# Mutations in a minibinder against the Bertelyvirus tape measure protein

The surface that this 93-residue minibinder covers on the Bertelyvirus tape measure protein is built from helices and loops. It combines exposed phenylalanines with charged side chains, including an arginine and a glutamate. All structures and binding effects described here are predicted by computation, and none has been measured.

Target sequence, possibly a single domain of the protein: MLSRQTRTQHIVLVTVDPAKFTPEFMEEFRAHFFDYETIEEHIEHLGSLYGRGVIEGFPHEFIEGYGVAKEMGISFKTLVEQTELLYDYEEVEIRP

Starting binder: MRFDPDLVRERTDDDASLDEGRAGPYALAQRAEDGYLDVELRGYVAVDDDEELWFASPLSLPPGADLEQAARVAEVALPWRIAHLRRLAEERR

Predicted structure:
């Protein structure tokens, strides 16, 4: 058997309208989904959904917890997508 | 919509296809290798008197999540997704 590691880098621009992230929305999201305190935590979460392929990122896509992306002022843009072969790499860092 | 207390369960090989015989919506959970809890929301929306649209919608929960949290999320996410799909079906008329 032949095994090789690869690394794919995704740099994603996540844009949100902060006026849509009202105190009421933030509290409701914490109560039912995840305990996020800041809009930046939501941005990170949205980026992970997009990068992990959970969502497609289209303007009219319904995103669980947010509703229709465009109506919530959410959009995505891939800035970089690059894959490289890792030669003799013995460690992969996995950080939450 | 009111959900059965057992609405979320661990995904198995038998869940590869939608369970069209199930009475209501449900969700399947599977721990991913990166630690996220992958949840798939499943259900249906009536389009016409004799036609149903079945759906499977992915959702990821952060690594600290368990099945209890997945159930609480599904209780909110399922009705919201169904209402959205019902609205889209009505707009096509």
């Amino acid at each position: 058997m032949l095994s090789r590691q690869t690394r794919t880098q995704h740099i994603v621009l996540v844009t949100v309208d902060p006026a849509k992230f009202t105190p009421e929305f933030m509290e409701e999201f914490r109560a039912h989904f995840f305990d996020y305190e800041t809009i930046e935590e939501h941005i990170e979460h949205l980026g992970s959904l997009y990068g992990r392929g959970v969502i497609e990122g289209f303007p009219h896509e319904f995103i669980e917890g947010y509703g229709v992306a465009k109506e919530m002022g959410i959009s995505f843009k891939t800035l970089v997508e690059q894959t490289e072969l890792l030669y003799d790499y013995e460690e992969v860092e996995i950080r939450p | 919509m009111r959900f059965d207390p057992d609405l979320v369960r661990e995904r198995t090989d038998d869940d590869a296809s939608l369970d069209e015989g199930r009475a209501g919506p449900y969700a399947l959970a599977q721990r991913a290798e990166d630690g996220y809890l992958d949840v798939e929301l499943r259900g249906y929306v009536a389009v016409d008197d004799d036609e149903e649209l079945w759906f499977a919608s992915p959702l990821s929960l952060p690594p600290g999540a368990d099945l209890e949290q997945a159930a609480r999320v599904a209780e909110v996410a399922l009705p919201w997704r169904i209402a959205h799909l019902r609205r889209l079906a009505e707009e096509r008329r």

In the starting design, binder residues D34, Y36, D38 and S60 gather around target R52. The binder's fourth strand and the adjoining loop meet target F34, V54 and E64, while its first helix covers target F33 and the loop around F62. Each candidate is made from, and compared with, the best design so far, called the incumbent.

## 1. D38Y+L59D

D38Y+L59D is predicted to be strongly deleterious. In the incumbent, binder D38 forms a salt bridge with target R52, and binder L59 rests against target E64. The candidate cannot be placed reliably on the target. Removing an attractive charge and putting a carboxylate beside E64 are both plausible causes, but their effects are not separated.

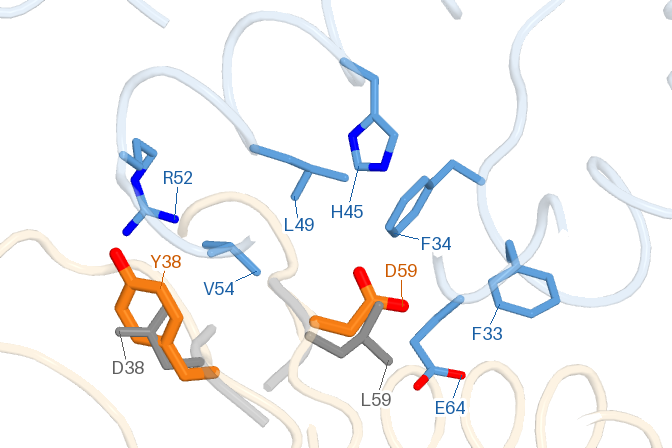
D38Y+L59D overlaid on the incumbent's pose, with old side chains in gray, new ones in orange and target residues, including F34, R52 and E64, in blue. Only one of the repeated predictions is pictured each time, with dashes for its possible hydrogen bonds; a bond that most other predictions lack is treated as absent in the text.

## 2. L61M

L61M comes out ahead in the prediction and becomes the incumbent. This fourth-strand position contacts target F34 with either side chain, so the contacts alone do not explain the gain. Methionine is unbranched and flexible, and may fit the aromatic ring more closely.

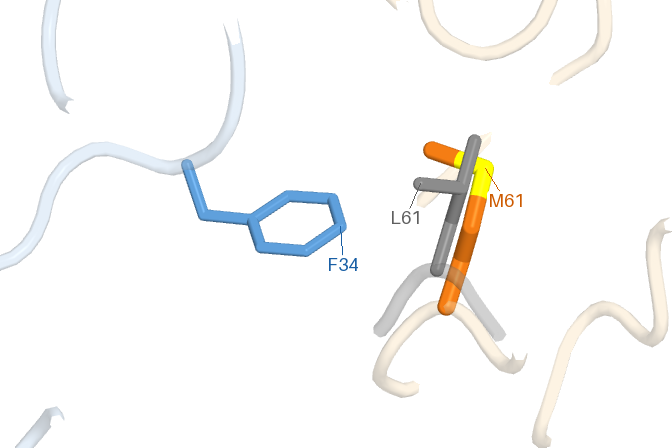
L61M beside target F34.

## 3. M61W

M61W is computed to be highly unfavorable, and methionine stays. Tryptophan still touches target F34, and binder A77 gains a contact with target E64, so no missing contact accounts for the result. The rigid indole may be too bulky for a site that accommodates leucine and methionine.

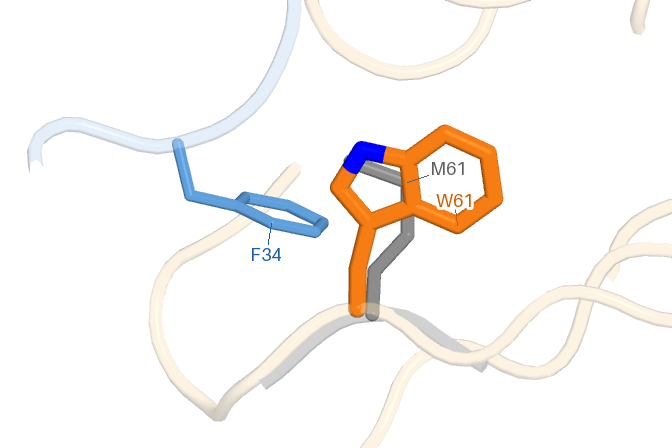
M61W beside target F34.

## 4. Q69V+V76R

With Q69V+V76R, the binder is far less likely to bind, by the model. Both positions lie on its first helix, where Q69 hydrogen-bonds to the backbone of target F33 and V76 sits against target H32 and F33. No dependable binding geometry emerges for the candidate. Valine's side chain cannot make the hydrogen bond, and arginine brings bulk and charge to an aromatic patch, so either could be responsible.

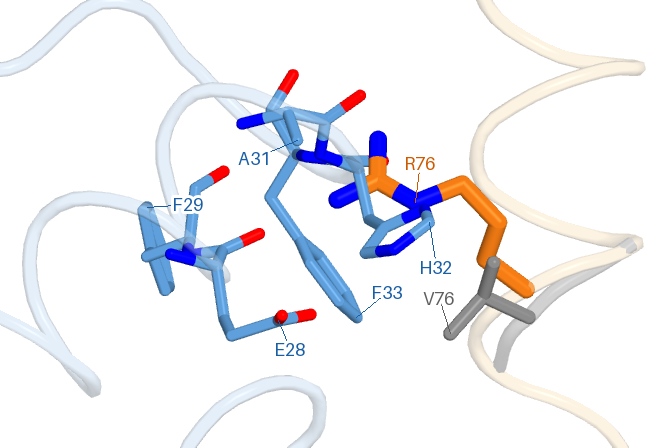
V76R overlaid on the incumbent's pose, near target E28, H32 and F33.

## 5. Y36S

Y36S comes out behind in the prediction. The tyrosine on the binder's third strand lies against target R52, whereas serine hardly reaches it. The salt bridge from binder D34 to R52 also disappears, which suggests that a large side chain here helps hold the arginine in position for its other partners.

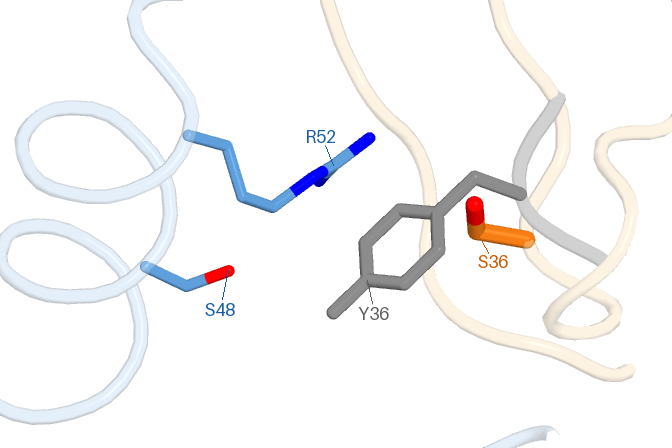
Y36S with target S48 and R52.

## 6. P62A+Q69E

P62A+Q69E is predicted to be severely deleterious. The binder's loop position 62 loses its hold on target F34, and position 69 no longer bonds to the backbone of target F33. The binder also shifts, breaking the salt bridges from its D34 and D38 to target R52. Alanine lacks proline's rigid ring and glutamate lacks glutamine's hydrogen-bond donor, and either change could loosen this region.

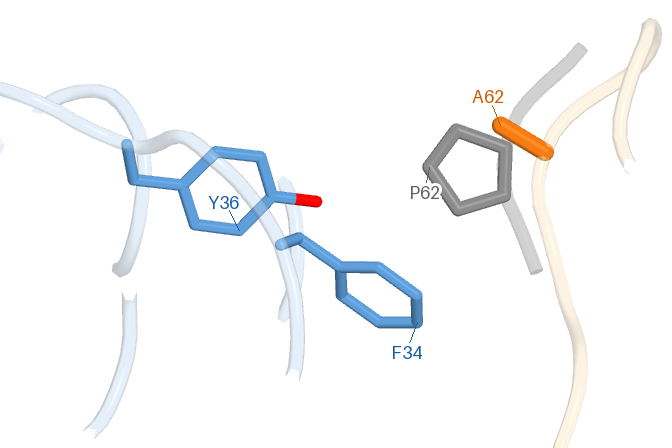
P62A with target F34 and Y36.

## 7. R81Y

The prediction puts R81Y far behind the incumbent. From the binder's first helix, R81 lies against target F62, hydrogen-bonds to its backbone and forms a salt bridge with target E64. With tyrosine, the model finds no convincing complex, probably because a neutral ring cannot reproduce arginine's charge and hydrogen-bond geometry.

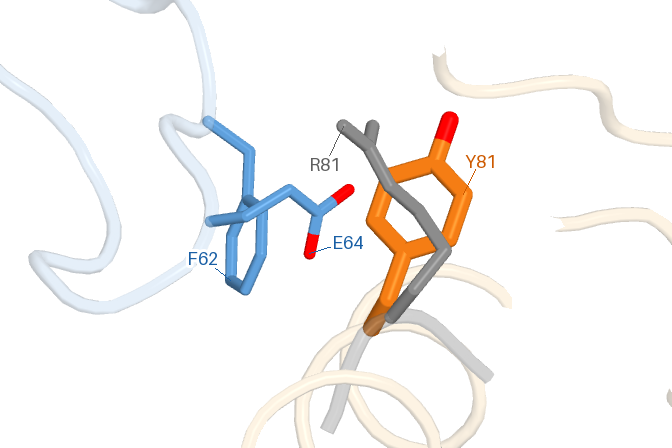
R81Y overlaid on the incumbent's pose, with target F62 and E64.

## 8. L18P+L59F+W80R

L18P+L59F+W80R is predicted to be beneficial, and all three mutations are carried forward. Binder F59 keeps leucine's contact with target E64 and also reaches target F34. At binder position 80, tryptophan's contacts with target F62, G65, Y66 and G67 give way to a salt bridge between arginine and target E28. Binder Y36 additionally meets target S48, while loop position 18 has no lasting contact before or after. The aromatic contact and the charge pair are both plausible contributors, but no mutation can be credited alone.

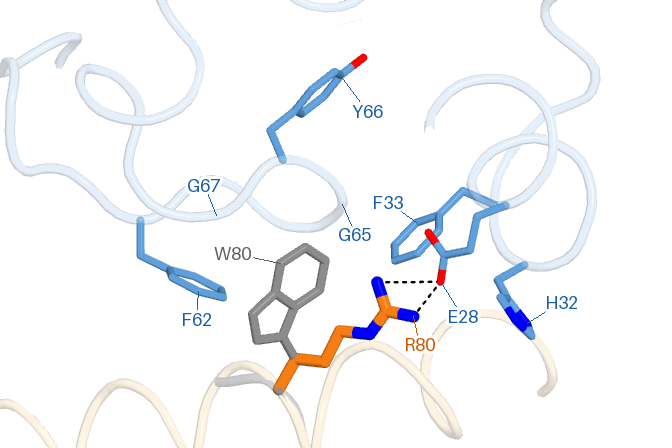
W80R among target residues including E28, F33, F62 and Y66.

## 9. V73Q+H84N

V73Q+H84N is computed to be strongly unfavorable. On the incumbent's first helix, V73 touches target F33 and H84 touches target F62. The candidate's placement is too uncertain to assign contacts. Amide side chains probably cover these phenylalanines less well than a nonpolar group or a ring, although the share of each mutation is unknown.

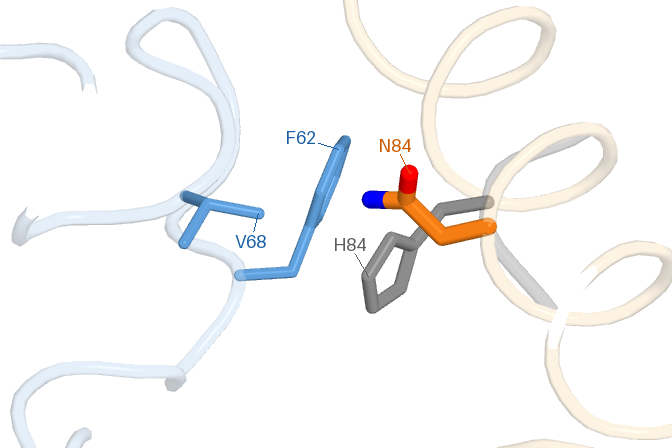
H84N overlaid on the incumbent's pose, with target F62 and V68.

## 10. F59V+M61V+R72Q

By the model, F59V+M61V+R72Q is much less likely to bind. Binder V59 retains target E64 but no longer reaches F34, which binder V61 still touches. Helix position 72 only grazes target H32 with either residue. Contacts from binder Y36 to target S48 and from binder S60 to target V54 also vanish. The short valines may leave the fourth strand loosely seated, though a contribution from R72Q cannot be excluded.

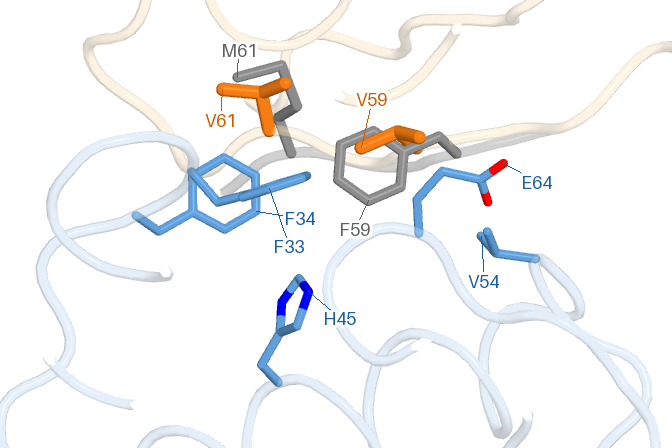
F59V+M61V with target residues including F34, V54 and E64.

## 11. D38E

D38E is predicted to be neutral, and the incumbent keeps aspartate. The longer side chain preserves the salt bridge with target R52, although binder S60 loses contact with target V54. The negative charge appears to matter more here than its exact reach.

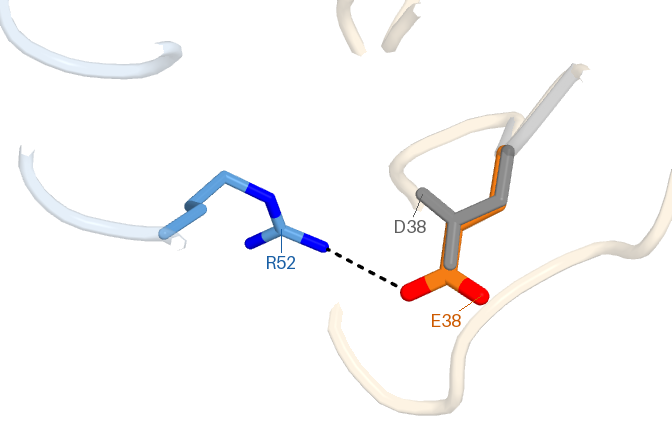
D38E beside target R52.

## 12. P58R

P58R comes out about level in the prediction and is not retained. Arginine keeps this fourth-strand position in contact with target V54 and adds a hydrogen bond to the backbone of target G53, while binder S57 gains one to target E64. However, binder F59 parts from target F34, and binder S60 from V54. The gains and losses may roughly cancel.

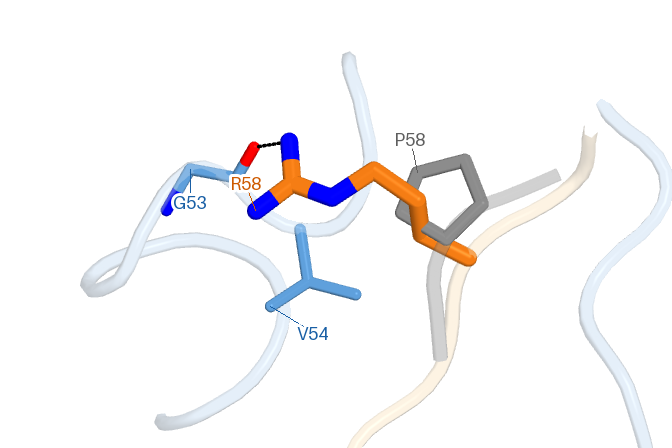
P58R with target G53 and V54.

## 13. R81P

R81P is computed to be very unfavorable. Proline cannot supply arginine's hydrogen bond to target F62 or its salt bridge with target E64, and the binder has no well-defined position on the target. Proline may also distort the helix, although the similar result with tyrosine suggests that losing arginine is enough.

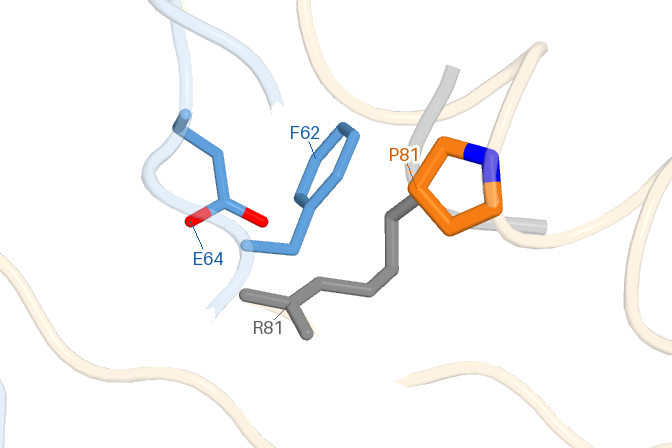
R81P overlaid on the incumbent's pose, with target F62 and E64.

## 14. Y36F+L53E

Y36F+L53E is computed to be favorable and becomes the incumbent. Binder F36 lies against target S48 and R52 as tyrosine does, so the hydroxyl appears dispensable. Binder position 53, on the fourth strand, makes no persistent contact with the target as either residue. The contacts do not explain the gain or show which mutation provides it.

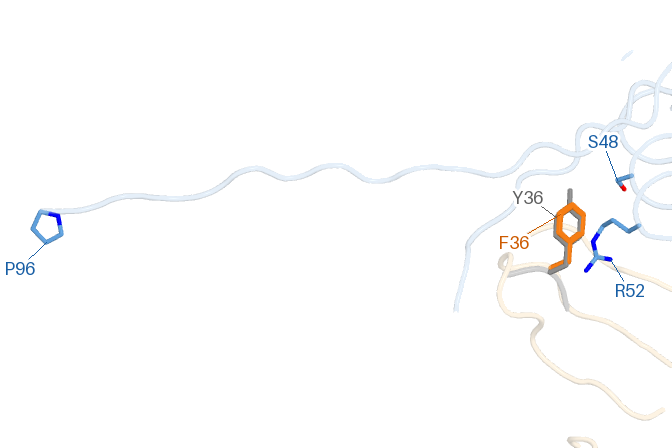
Y36F with target S48, R52 and P96.

## 15. F36L+M61L+P62T

F36L+M61L+P62T comes out far behind in the prediction. Binder L36 keeps target R52 but loses S48. Binder L61 only brushes target F34, although T62 still meets it. Binder P58 and S60 separate from target V54, and binder F59 from F34. Leucine at position 61 already trails methionine in the comparison of candidate 2, but this wider loosening cannot be assigned to one mutation.

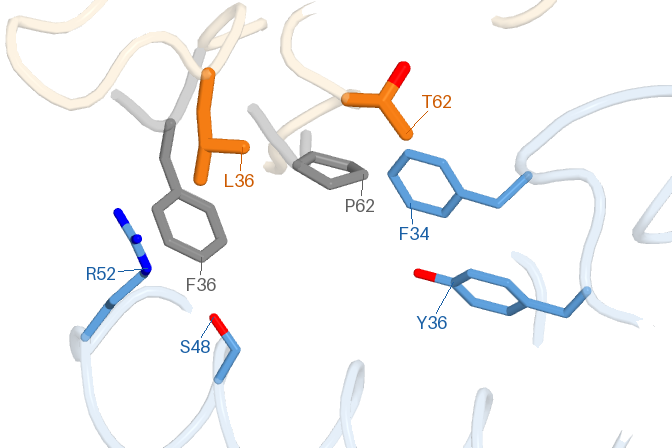
F36L+P62T with target F34, Y36, S48 and R52.

## 16. F59H+R80E

F59H+R80E is predicted to be deleterious. Binder H59 contacts target E64 but not F34. Binder E80 loses the salt bridge with target E28 and only skims target F33, F62 and G65, while binder A77 picks up a contact with E64. Charge reversal near E28 and a smaller, more polar ring near F34 could each contribute.

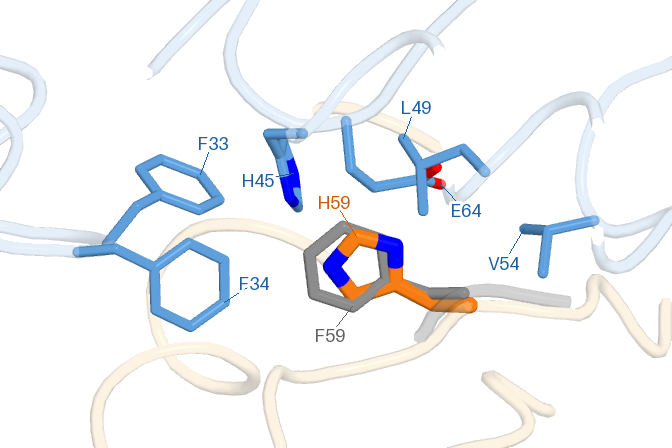
F59H with target residues including F33, F34 and E64.

## 17. R81M

R81M makes the design far less likely to bind, by the model. The arginine's interactions with target F62 and E64 are replaced by no trustworthy arrangement of the two chains. Methionine is long and suits a helix, so the result points to arginine's charged, hydrogen-bonding tip as the important feature.

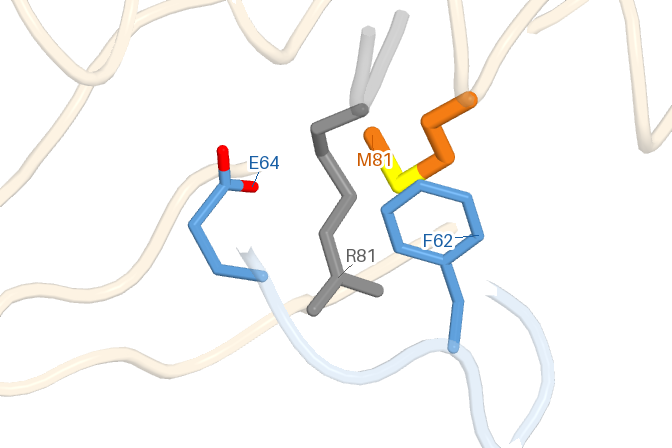
R81M overlaid on the incumbent's pose, with target F62 and E64.

## Final design and target preferences

The best design is candidate 14, which carries L18P+Y36F+L53E+L59F+L61M+W80R. It comes out far ahead of the starting binder in the prediction, and its interface is modelled with confidence.

Final binder: MRFDPDLVRERTDDDASPDEGRAGPYALAQRAEDGFLDVELRGYVAVDDDEEEWFASPFSMPPGADLEQAARVAEVALPRRIAHLRRLAEERR

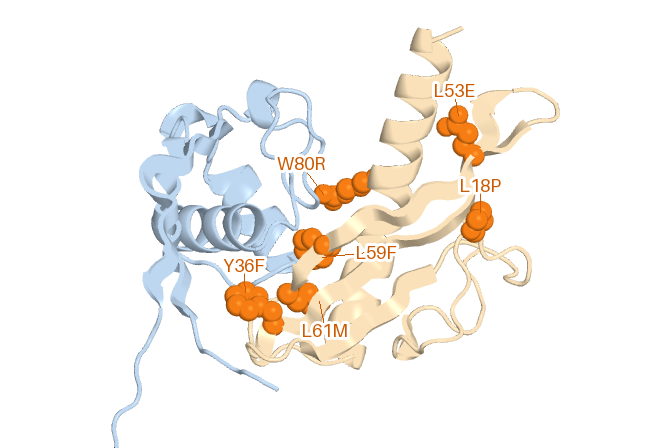
The final complex, with the target in pale blue, the binder in pale orange and the side chains that differ from the start as orange spheres.

The predictions most clearly favor arginine at binder position 81, where it engages target F62 and E64. Around target R52, they favor an aromatic ring at binder position 36 and either acidic residue at 38, alongside the unchanged D34 and S60. Against target F34, methionine is the preferred residue at binder position 61. Phenylalanine at 59 and arginine at 80, which reaches target E28, are favored as part of a combined change.

Evidence from combined mutations also supports keeping binder P62 against target F34, Q69 as a hydrogen-bond partner for the backbone of target F33, V73 and V76 as nonpolar cover for F33, and H84 against target F62. Binder position 58 tolerates proline or arginine.

The predictions disfavor replacing binder R81, shrinking position 36 to serine and enlarging position 61 to tryptophan. With less certainty about individual mutations, they also argue against acidic side chains facing target E28 or E64, and against shorter or more polar replacements for the residues that cover target F33 and F34.